The target is a BspA family leucine-rich repeat surface protein from Campylobacter.

Target sequence: MHTTTHTSHSTFAPASKAELKALVNDLSIALGDIDASNITDMSYLFEGSERKDFAGISSWDTSKVVNMSSMFVLCESFNEDIGCWDVSKATDMSGMFAGCKSFNQSLNSWDTSSLRNASGMFSGCKSFNQLLDAWDTSKVADMSLMFSFATSFNQPLGSWDISSVNDFMGMFKGASSFNGDISSWHISKSASIENMLENCAIKEKHRPKIENYYKPANQKELVNLVSMHRKDSFGKALPPLYLWEIDTSLVTSMRELFWGGERKDFSGIEDWDTSKVTDMCGMFFNCKEFNADISRWDTSNVKNMLFLFNGAHSFNADIGAWNVRNVENITMLFFNARSFDRDLSNWELDSLIYKLDAFRGCPIRKEHLPKALR

Starting minibinder: MEDLIDRLADIAEDEGDIDSEDLEDVIKYLAKLLEYYGEEDGIDEDEVVEFFKEFVKEYKEVKK

Predicted structure:
């Protein structure tokens, strides 16, 4: 045990991480009696600690600490106000509060300008729901699992600079309350995004913009991407390619793209650029579970909608605002679209030529039909 | 399926006096209905042929 001639309040002044660890494991020692000002590595400091009361830790001088990784890992009762800490030299906070089920203190005053690793920092922080929008994230490289199973977290993160982040894997996995607007995020195509939003409450309009991982030049390339069977390095099947990884801006035909209904997960299709598409024949034929919100699609160049929603039993998205002025063919467009009843009365079908059985087997009300078909 | 495609093409040419290549998409898509709809859906070859005959009428009205 070391003591120092520190002028403030401390009885103990450890010179090493090992000495500090011994002190914090001695439950007879008040944390406020420890002068931690010489310590640069506080990683795993309270891992396995029997402490339930962290009173006094807010007084610690953390200004020299570089590594805080897993400092409070699995400290389920930890909830001290540490917003006053100087963390300006900290580069690694990975797992710092992982499993801190009770933690819900503001950290928005922290100078995070040196932070590089935030992997798993709030993983399993079931009570955490504080603003973090003032953080400087410009040097952060790893945000994987950062809010994984942070089930109460729902704060805006749109101000974060994520341009240095290489790993978003599972960042919001199981973040069942998170609907923060991160639509300003432009995620590099080189970054890992696997399971980033799995079981997350985020609405489509709040999702990040993915820099194109894939940019197909035509319908054939697009078909190959959406039907691609993927396997990990051990030969296990991976889920289909996520549709939000595809930039469709060059594609002029989406003919038969999902014909037959094998794909069940259409997440991300809402943001597809359809502005150059002229042909959607049979695109969602027999896609019985398809019901993505495609209201924002630019359909102004679409000419052919033959069979487009034929057999799309669950489809009921509000497409009343679609520009259909160039559409020439709607033969069996909603044939057996058993759930569709949205208001299409404002559809201006100025170019319409073929319309046979467009709504046969569709429950659309008469007043919702396009006026040209009444 | 290919027999139905040929049958629909013959209807276009023989009964409609239409070059069946002008209707290639409609013929193929209507013939494919039987792969996904069947007796339990009330759709059979005769109904597909009837749909196509109605389409041929529509096509001819447009071409007037």
């Amino acid at each position: 045990m070391h003591t120092t001639t520190h002028t403030s309040h401390s009885t103990f002044a450890p010179a090493s991480k090992a000495e500090l660890k011994a002190l914090v494991n001695d439950l007879s020692i008040a944390l406020g009696d420890i002068d931690a000002s010489n310590i640069t590595d506080m990683s795993y400091l309270f891992e396995g600690s029997e402490r339930k009361d962290f009173a006094g830790i807010s007084s610690w001088d953390t200004s020299k600490v570089v590594n805080m990784s897993s400092m409070f890992v699995l400290c389920e009762s930890f909830n001290e106000d540490i917003g006053c800490w100087d963390v300006s030299k900290a580069t690694d906070m990975s797992g710092m509060f992982a499993g801190c089920k009770s933690f819900n203190q503001s950290l928005n005053s922290w100078d995070t300008s040196s932070l590089r690793n935030a992997s798993g920092m709030f993983s399993g922080c079931k009570s955490f729901n504080q603003l973090l929008d003032a953080w400087d994230t410009s040097k952060v490289a790893d945000m994987s699992l950062m809010f994984s199973f942070a089930t109460s977290f729902n704060q805006p993160l749109g101000s974060w600079d994520i341009s240095s982040v290489n790993d978003f894997m599972g960042m919001f996995k199981g973040a069942s309350s998170f609907n923060g607007d991160i639509s300003s995020w432009h995620i590099s195509k080189s970054a890992s995004i696997e399971n980033m939003l799995e079981n997350c409450a985020i609405k489509e309009k709040h999702r990040p913009k993915i820099e194109n991982y894939y940019k197909p030049a035509n319908q054939k390339e697009l078909v190959n991407l959406v039907s691609m069977h993927r396997k990990d390095s051990f030969g296990k099947a991976l889920p289909p390619l996520y549709l939000w990884e595809i930039d469709t801006s060059l594609v002029t035909s989406m003919r038969e793209l999902f014909w037959g209904g094998e794909r069940k997960d259409f997440s991300g299709i809402e943001d597809w650029d359809t502005s150059k598409v002229t042909d959607m024949c049979g695109m969602f034929f027999n896609c019985k579970e398809f019901n993505a919100d495609i209201s924002r699609w630019d359909t102004s160049n679409v000419k052919n909608m033959l069979f487009l929603f034929n057999g799309a039993h669950s489809f009921n998205a509000d497409i009343g605002a679609w520009n259909v002025r160039n559409v020439e063919n709607i033969t069996m467009l909603f044939f057996n679209a058993r759930s569709f009843d949205r208001d299409l009365s404002n559809w201006e079908l100025d170019s319409l030529i073929y319309k046979l059985d467009a709504f046969r087997g569709c429950p659309i009300r008469k007043e919702h039909l396009p006026k040209a078909l009444r | 399926m290919e027999d139905l495609i040929d049958r629909l093409a013959d209807i276009a040419e023989d009964e409609g006096d239409i070059d069946s290549e002008d209707l290639e998409d409609v013929i193929k898509y209507l013939a494919k209905l039987l792969e996904y709809y069947g007796e339990e859906d009330g759709i059979d070859e005769d109904e597909v042929v009837e749909f196509f005959k109605e389409f041929v009428k529509e096509y001819k009205e447009v071409k007037k």

Every structure and binding outcome here is computed rather than measured.

The first design makes two binder edits, Tyr37Gln in helix 2 and Glu54Ala in helix 3. Tyr37 lies against target Phe285, Phe335 and Asn336 and hydrogen-bonds to Asn310 and the Gly311 backbone, while Glu54 touches target Leu356. The pair is predicted to improve binding and becomes the reference, the best design so far, on which further edits are made. Gln37 hydrogen-bonds to target Asn310 and Asn336, Ala54 still reaches Leu356, and binder Glu40 gains a salt bridge to target Lys288. An amide plausibly suits those asparagines, though neither edit can be credited alone.

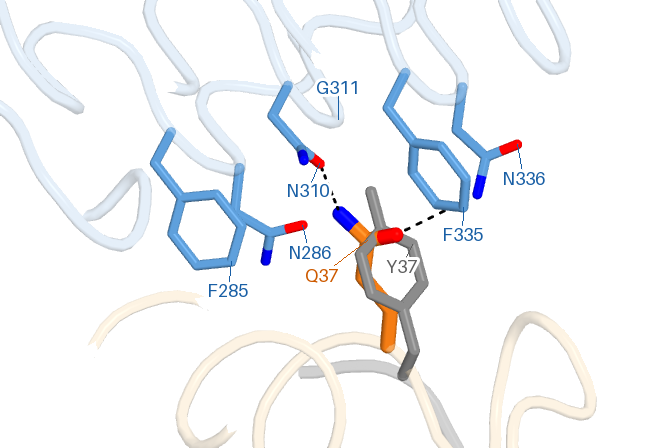
Tyr37Gln near target Asn310, Phe335 and Asn336, with the old side chain gray, the new one orange and target residues blue. Only one of the repeated predictions is pictured each time, with dashes for its possible hydrogen bonds; the description keeps to bonds found in a majority of the models.

Next come Leu33Tyr and Phe55Leu. In the reference, Leu33 rests on target Phe307 and Phe335, and Phe55 on target Tyr354. Predicted binding is sharply reduced, and the binder cannot be placed reliably. Crowding at 33 or loss of the ring at 55 could be responsible, but there are no contacts to judge by.

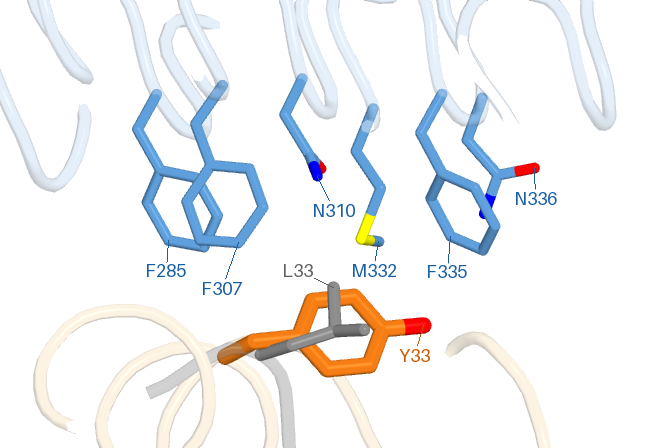
Leu33Tyr with target Phe285, Phe307 and Phe335.

Glu40Trp and Ala54Asn replace the acid paired with target Lys288 and the alanine beside target Leu356. This design scores far below the reference. Asn54 keeps its neighbor, while Trp40 spreads over target Phe285, Asn310, Gly311, Phe335 and Asn336, and binder Gln37 loses its hydrogen bonds. The indole seems to intrude on the glutamine's site, at a cost that binder Glu39 does not repay by taking over the salt bridge.

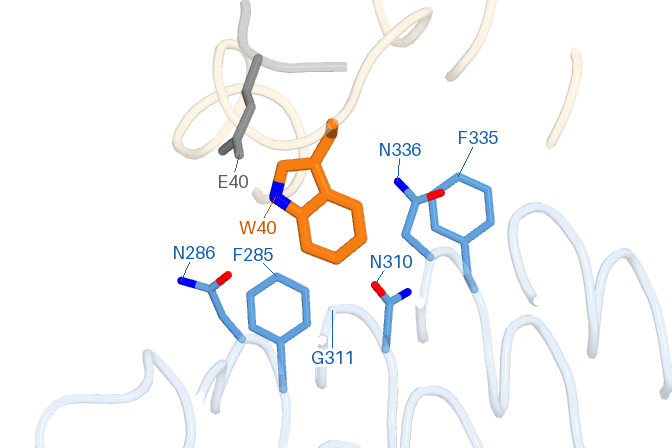
Glu40Trp near target Phe285, Asn310 and Asn336, with the old binder laid onto the new pose.

Tyr29Asn is paired with Val62Gly. From helix 2, Tyr29 nestles among target Glu256, Trp259, Cys281, Leu306 and Phe307, hydrogen-bonding to Arg255, Glu256 and the Cys281 backbone. Val62, in helix 3, covers target Ile353 and Tyr354. The edits are expected to hurt badly. Asn29 retains only target Phe307 and Gly62 just grazes Ile353, so lost packing on both helices is the likely cause.

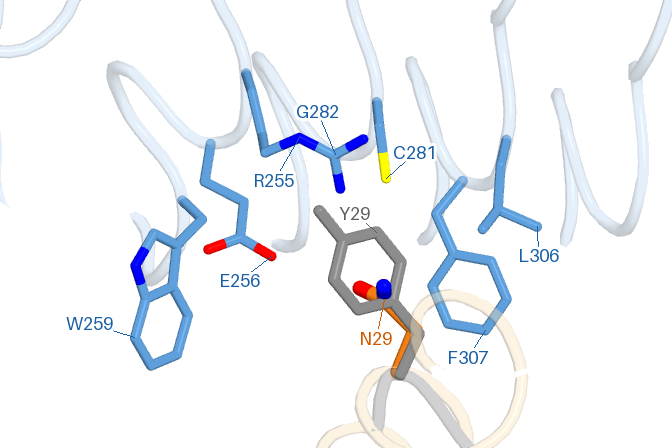
Tyr29Asn among target Arg255, Glu256, Trp259 and Phe307.

Asp41Trp and Ile43His alter the end of helix 2 and the following loop, where Asp41 forms a salt bridge with target Arg338 and Ile43 touches target Phe335. Together they are predicted to impair binding severely. Trp41 lies along target His313, Asn336 and Arg338, and His43 stays on Phe335. Although binder Glu40 picks up the arginine, removing an acid and putting a more polar group against the phenylalanine may be a poor exchange.

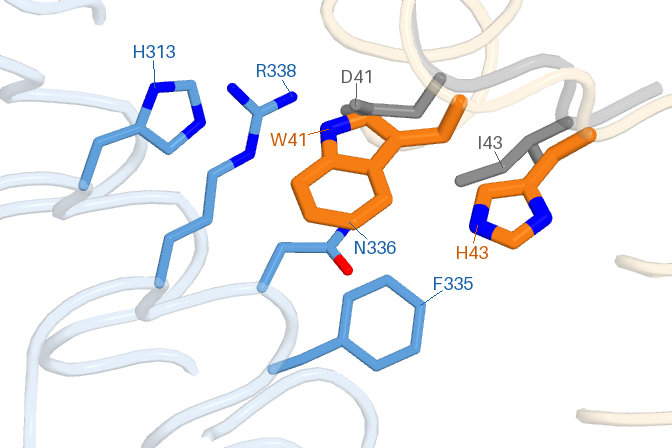
Asp41Trp and Ile43His with target His313, Phe335, Asn336 and Arg338.

Tyr29Phe removes the hydroxyl from the ring beside target Arg255, Glu256 and Cys281, while Glu58Trp replaces a glutamate that touches target Tyr354 and hydrogen-bonds to the backbone of Lys355 and Leu356. Expected affinity is greatly reduced. No dependable bound arrangement emerges. Both edits remove hydrogen-bonding groups that the reference uses, which may matter, but the hydroxyl's own contribution cannot be separated out.

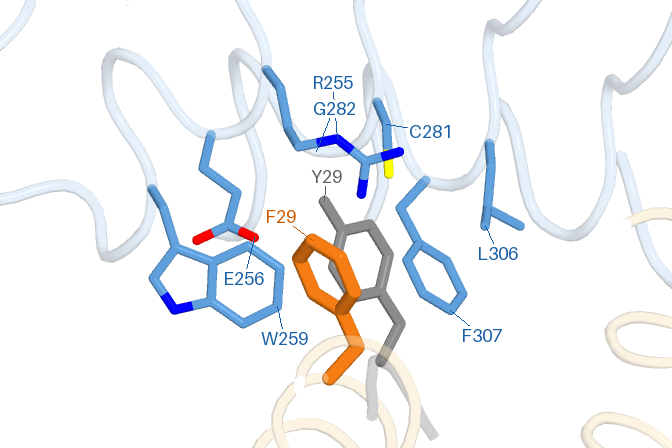
Tyr29Phe with target Arg255, Glu256, Trp259 and Cys281.

In Val26Ala with Val48Thr, the first valine touches target Leu306 and the second has no lasting contact with the target. The design scores far below the reference. Neither new residue holds a target contact, and binder Gln37 loses its bond to target Asn336, although binder Asp22 and Glu47 gain interactions. These changes hardly explain so large a drop; perhaps the valines support the packing of the binder's own helices.

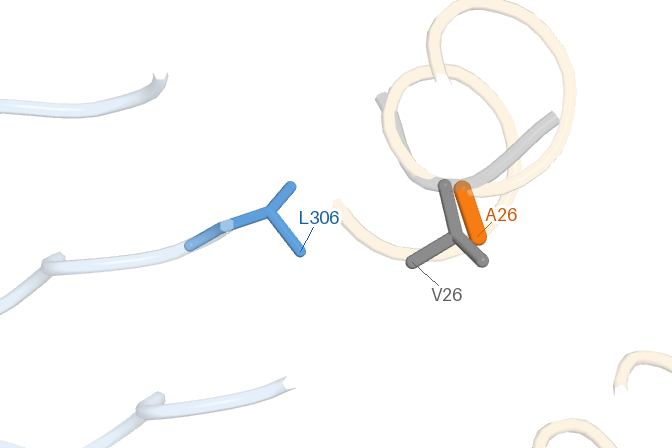
Val26Ala beside target Leu306.

Phe51Asn and Tyr59His both lie in helix 3, where Phe51 sits against target Met332, Phe335 and Arg360, and Tyr59 against target Tyr354. Predicted binding is reduced. His59 keeps that tyrosine and adds a hydrogen bond to it, whereas Asn51 only skims the surface. Lost hydrophobic cover at 51 is a reasonable guess, though the edits are not separated.

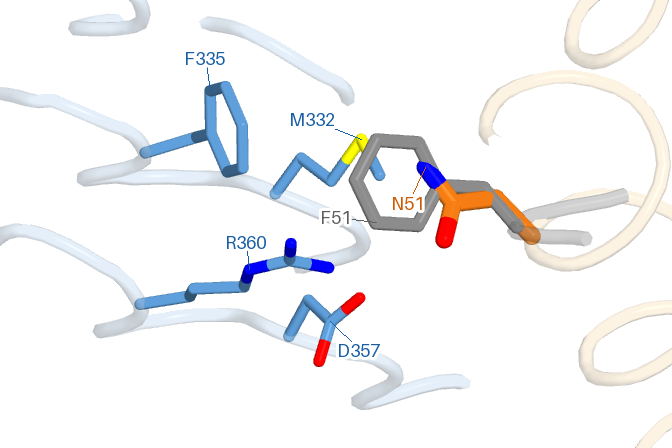
Phe51Asn with target Met332, Phe335, Asp357 and Arg360.

Tyr29Gln and Tyr36Arg exchange two rings on helix 2 for flexible polar chains. Tyr29 occupies its site around target Trp259 and Cys281, and Tyr36 covers target Trp259, Gly260, Phe285 and Asn286. This is expected to hurt greatly. The binder's placement becomes uncertain, possibly because this aromatic stretch of the target needs broad, flat partners.

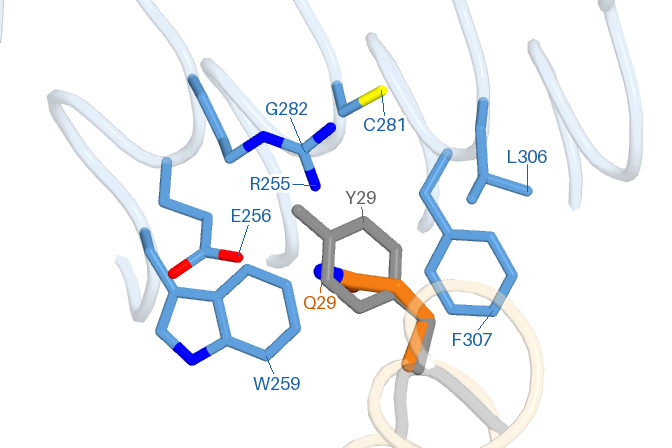
Tyr29Gln near target Glu256, Trp259 and Phe307, with the variant laid onto the earlier design's pose.

Leu33Phe and Phe55Met revisit the leucine on target Phe307 and Phe335 and the ring on target Tyr354. The combination is predicted to impair binding heavily, and it yields no trustworthy complex. As with the earlier pair at these positions, adding a ring at 33, removing one at 55, or both may upset the fit.

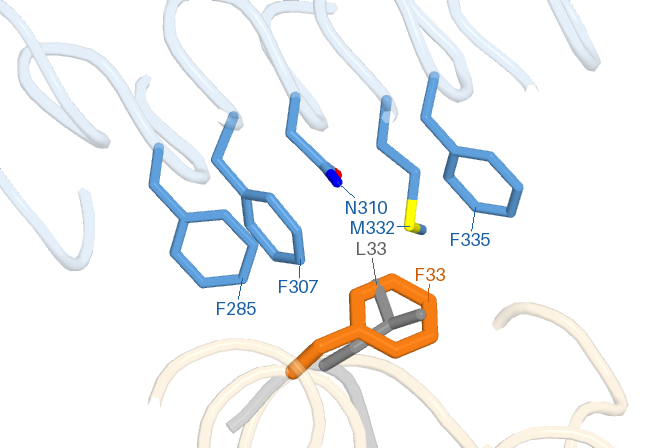
Leu33Phe with target Phe285, Phe307, Met332 and Phe335.

Asp25Ala and Gln37Arg change the acid paired with target Arg255 and the amide bonded to target Asn310 and Asn336. Predicted binding is much reduced. Ala25 makes only glancing contacts, Arg37 finds no steady partner, and the binder shifts. Its Glu21 and Asp22 now pair with target Arg255, while its Tyr29 loses target Glu256 and its packing against Cys281. The replaced polar groups may help hold helix 2 in register.

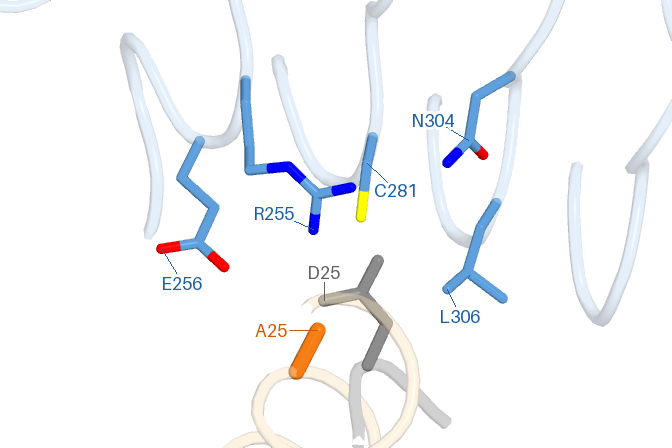
Asp25Ala near target Arg255, Glu256 and Cys281.

Tyr29Ile and Leu33Tyr move the tyrosine one helical turn along, between positions that both touch target Phe307. The result scores far below the reference. Ile29 keeps much of the packing but none of the hydrogen bonds, Tyr33 meets target Trp259, Phe285 and Phe307, and binder Gln37 loses target Asn310. A ring can therefore fit at 33 in this setting, but it apparently cannot stand in for Tyr29.

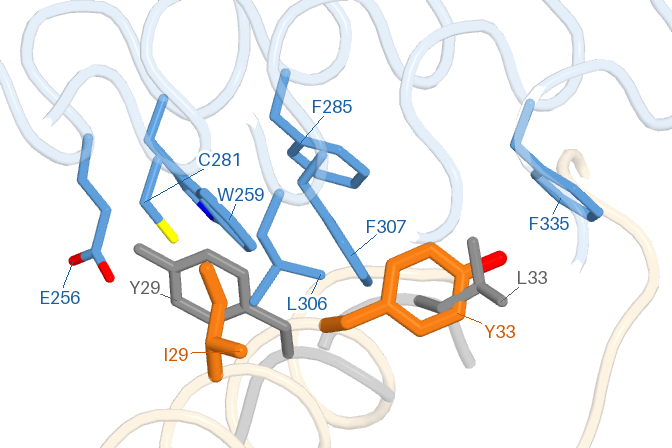
Tyr29Ile and Leu33Tyr with target Trp259, Cys281, Phe285 and Phe307.

Glu21Lys reverses a helix 2 charge that has no steady target partner, and Asp41Glu lengthens the acid paired with target Arg338. The pair is expected to enhance affinity, and this design becomes the reference. Lys21 still has no steady partner and Glu41 keeps the salt bridge, so the contacts do not explain the gain. The longer acid may reach more comfortably, or the lysine may ease repulsion within a very acidic binder.

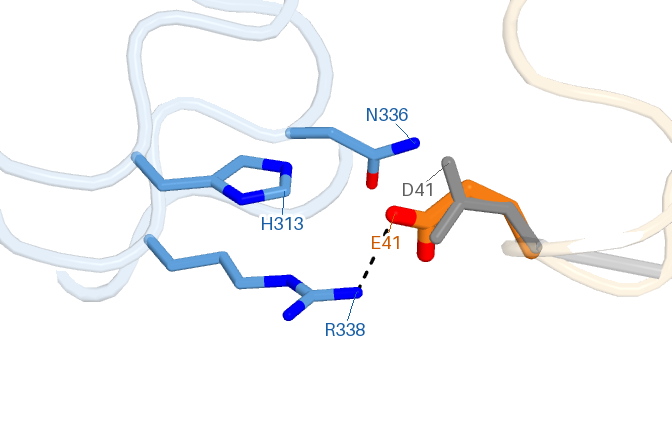
Asp41Glu with target His313, Asn336 and Arg338.

On this background, Asp25Lys reverses the charge facing target Arg255, and Gln37Asn shortens the amide that reaches target Asn310 and Asn336. Predicted binding is sharply reduced, with no reliable docked position. A lysine would probably repel the arginine, and an asparagine may fall short of its partners.

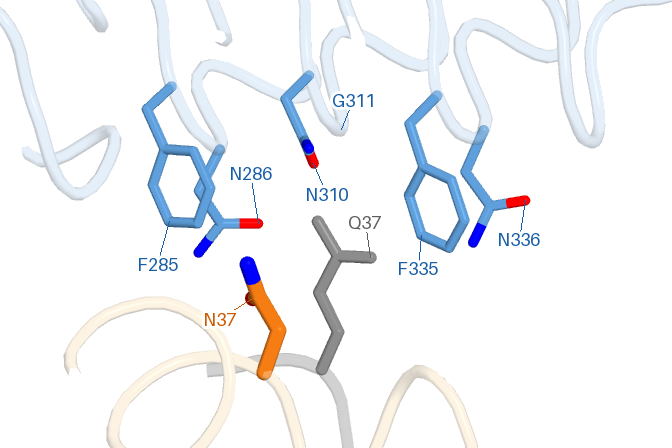
Gln37Asn near target Asn286, Asn310 and Asn336.

Tyr36Phe trims the ring on target Gly260, Phe285 and Asn286, and Glu58Asp shortens the acid that touches target Tyr354 and bonds to the Lys355 backbone. The design scores below the reference. Phe36 keeps the same neighbors, while Asp58 loses the hydrogen bond and only brushes target Tyr354 and Leu356. That suggests reach matters at 58, without excluding a role for the hydroxyl at 36.

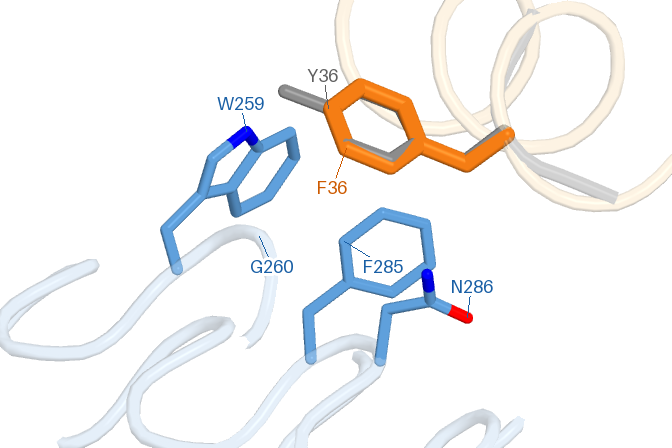
Tyr36Phe with target Trp259, Gly260, Phe285 and Asn286.

Leu23Ile changes a helix 2 residue with no lasting target contact, and Phe51Trp enlarges the ring on target Met332, Phe335 and Arg360. Predicted binding is essentially unchanged, so the reference stays. Trp51 meets the same residues, which suggests that this patch has room for a larger aromatic, with no evident benefit.

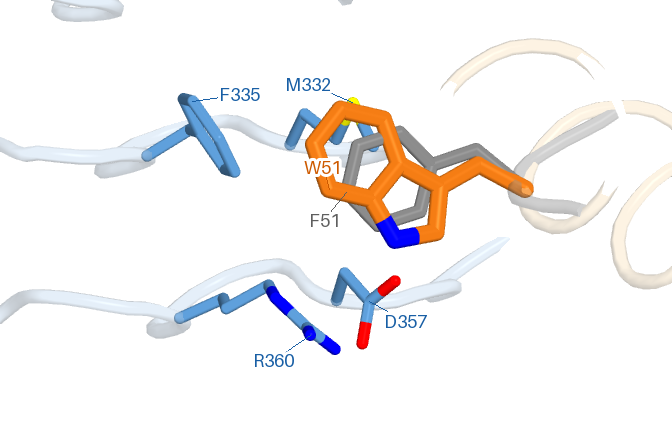
Phe51Trp with target Met332, Phe335, Asp357 and Arg360.

The best design overall carries Glu21Lys, Tyr37Gln, Asp41Glu and Glu54Ala. It is predicted to bind better than the starting design, and its interface is modelled with confidence.

Final sequence: MEDLIDRLADIAEDEGDIDSKDLEDVIKYLAKLLEYQGEEEGIDEDEVVEFFKAFVKEYKEVKK

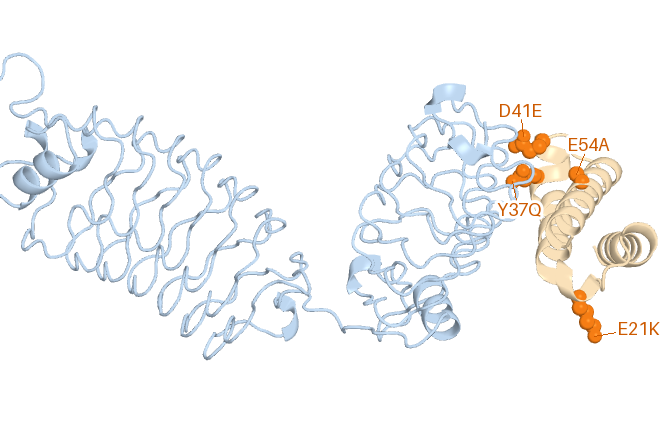
The whole final complex, with the target pale blue, the binder pale orange and the side chains that differ from the start as orange spheres.

The predictions favor a binder that lays two helices across the target's loops, covering aromatic side chains and meeting polar groups around them. Because the edits come in pairs, each positional preference is an inference. On helix 2, the favored residues are a tyrosine at 29, which both packs and hydrogen-bonds around target Glu256, Trp259 and Cys281, a leucine at 33 against target Phe307 and Phe335, an aromatic ring at 36, and a glutamine at 37 for target Asn310 and Asn336. Acids at binder positions 25, 40 and 41 answer target Arg255, Lys288 and Arg338.

On helix 3, the predictions favor phenylalanine or tryptophan at 51, with binder Phe55, Tyr59 and Val62 gathered around target Tyr354 and a glutamate at 58 long enough to reach the target backbone. Alanine suffices at 54. They disfavor designs that replace Tyr29, put a ring at 33, trade the acids for tryptophan, remove the negative charge at 25, or make the hydrophobic residues at 26, 51, 55 and 62 smaller.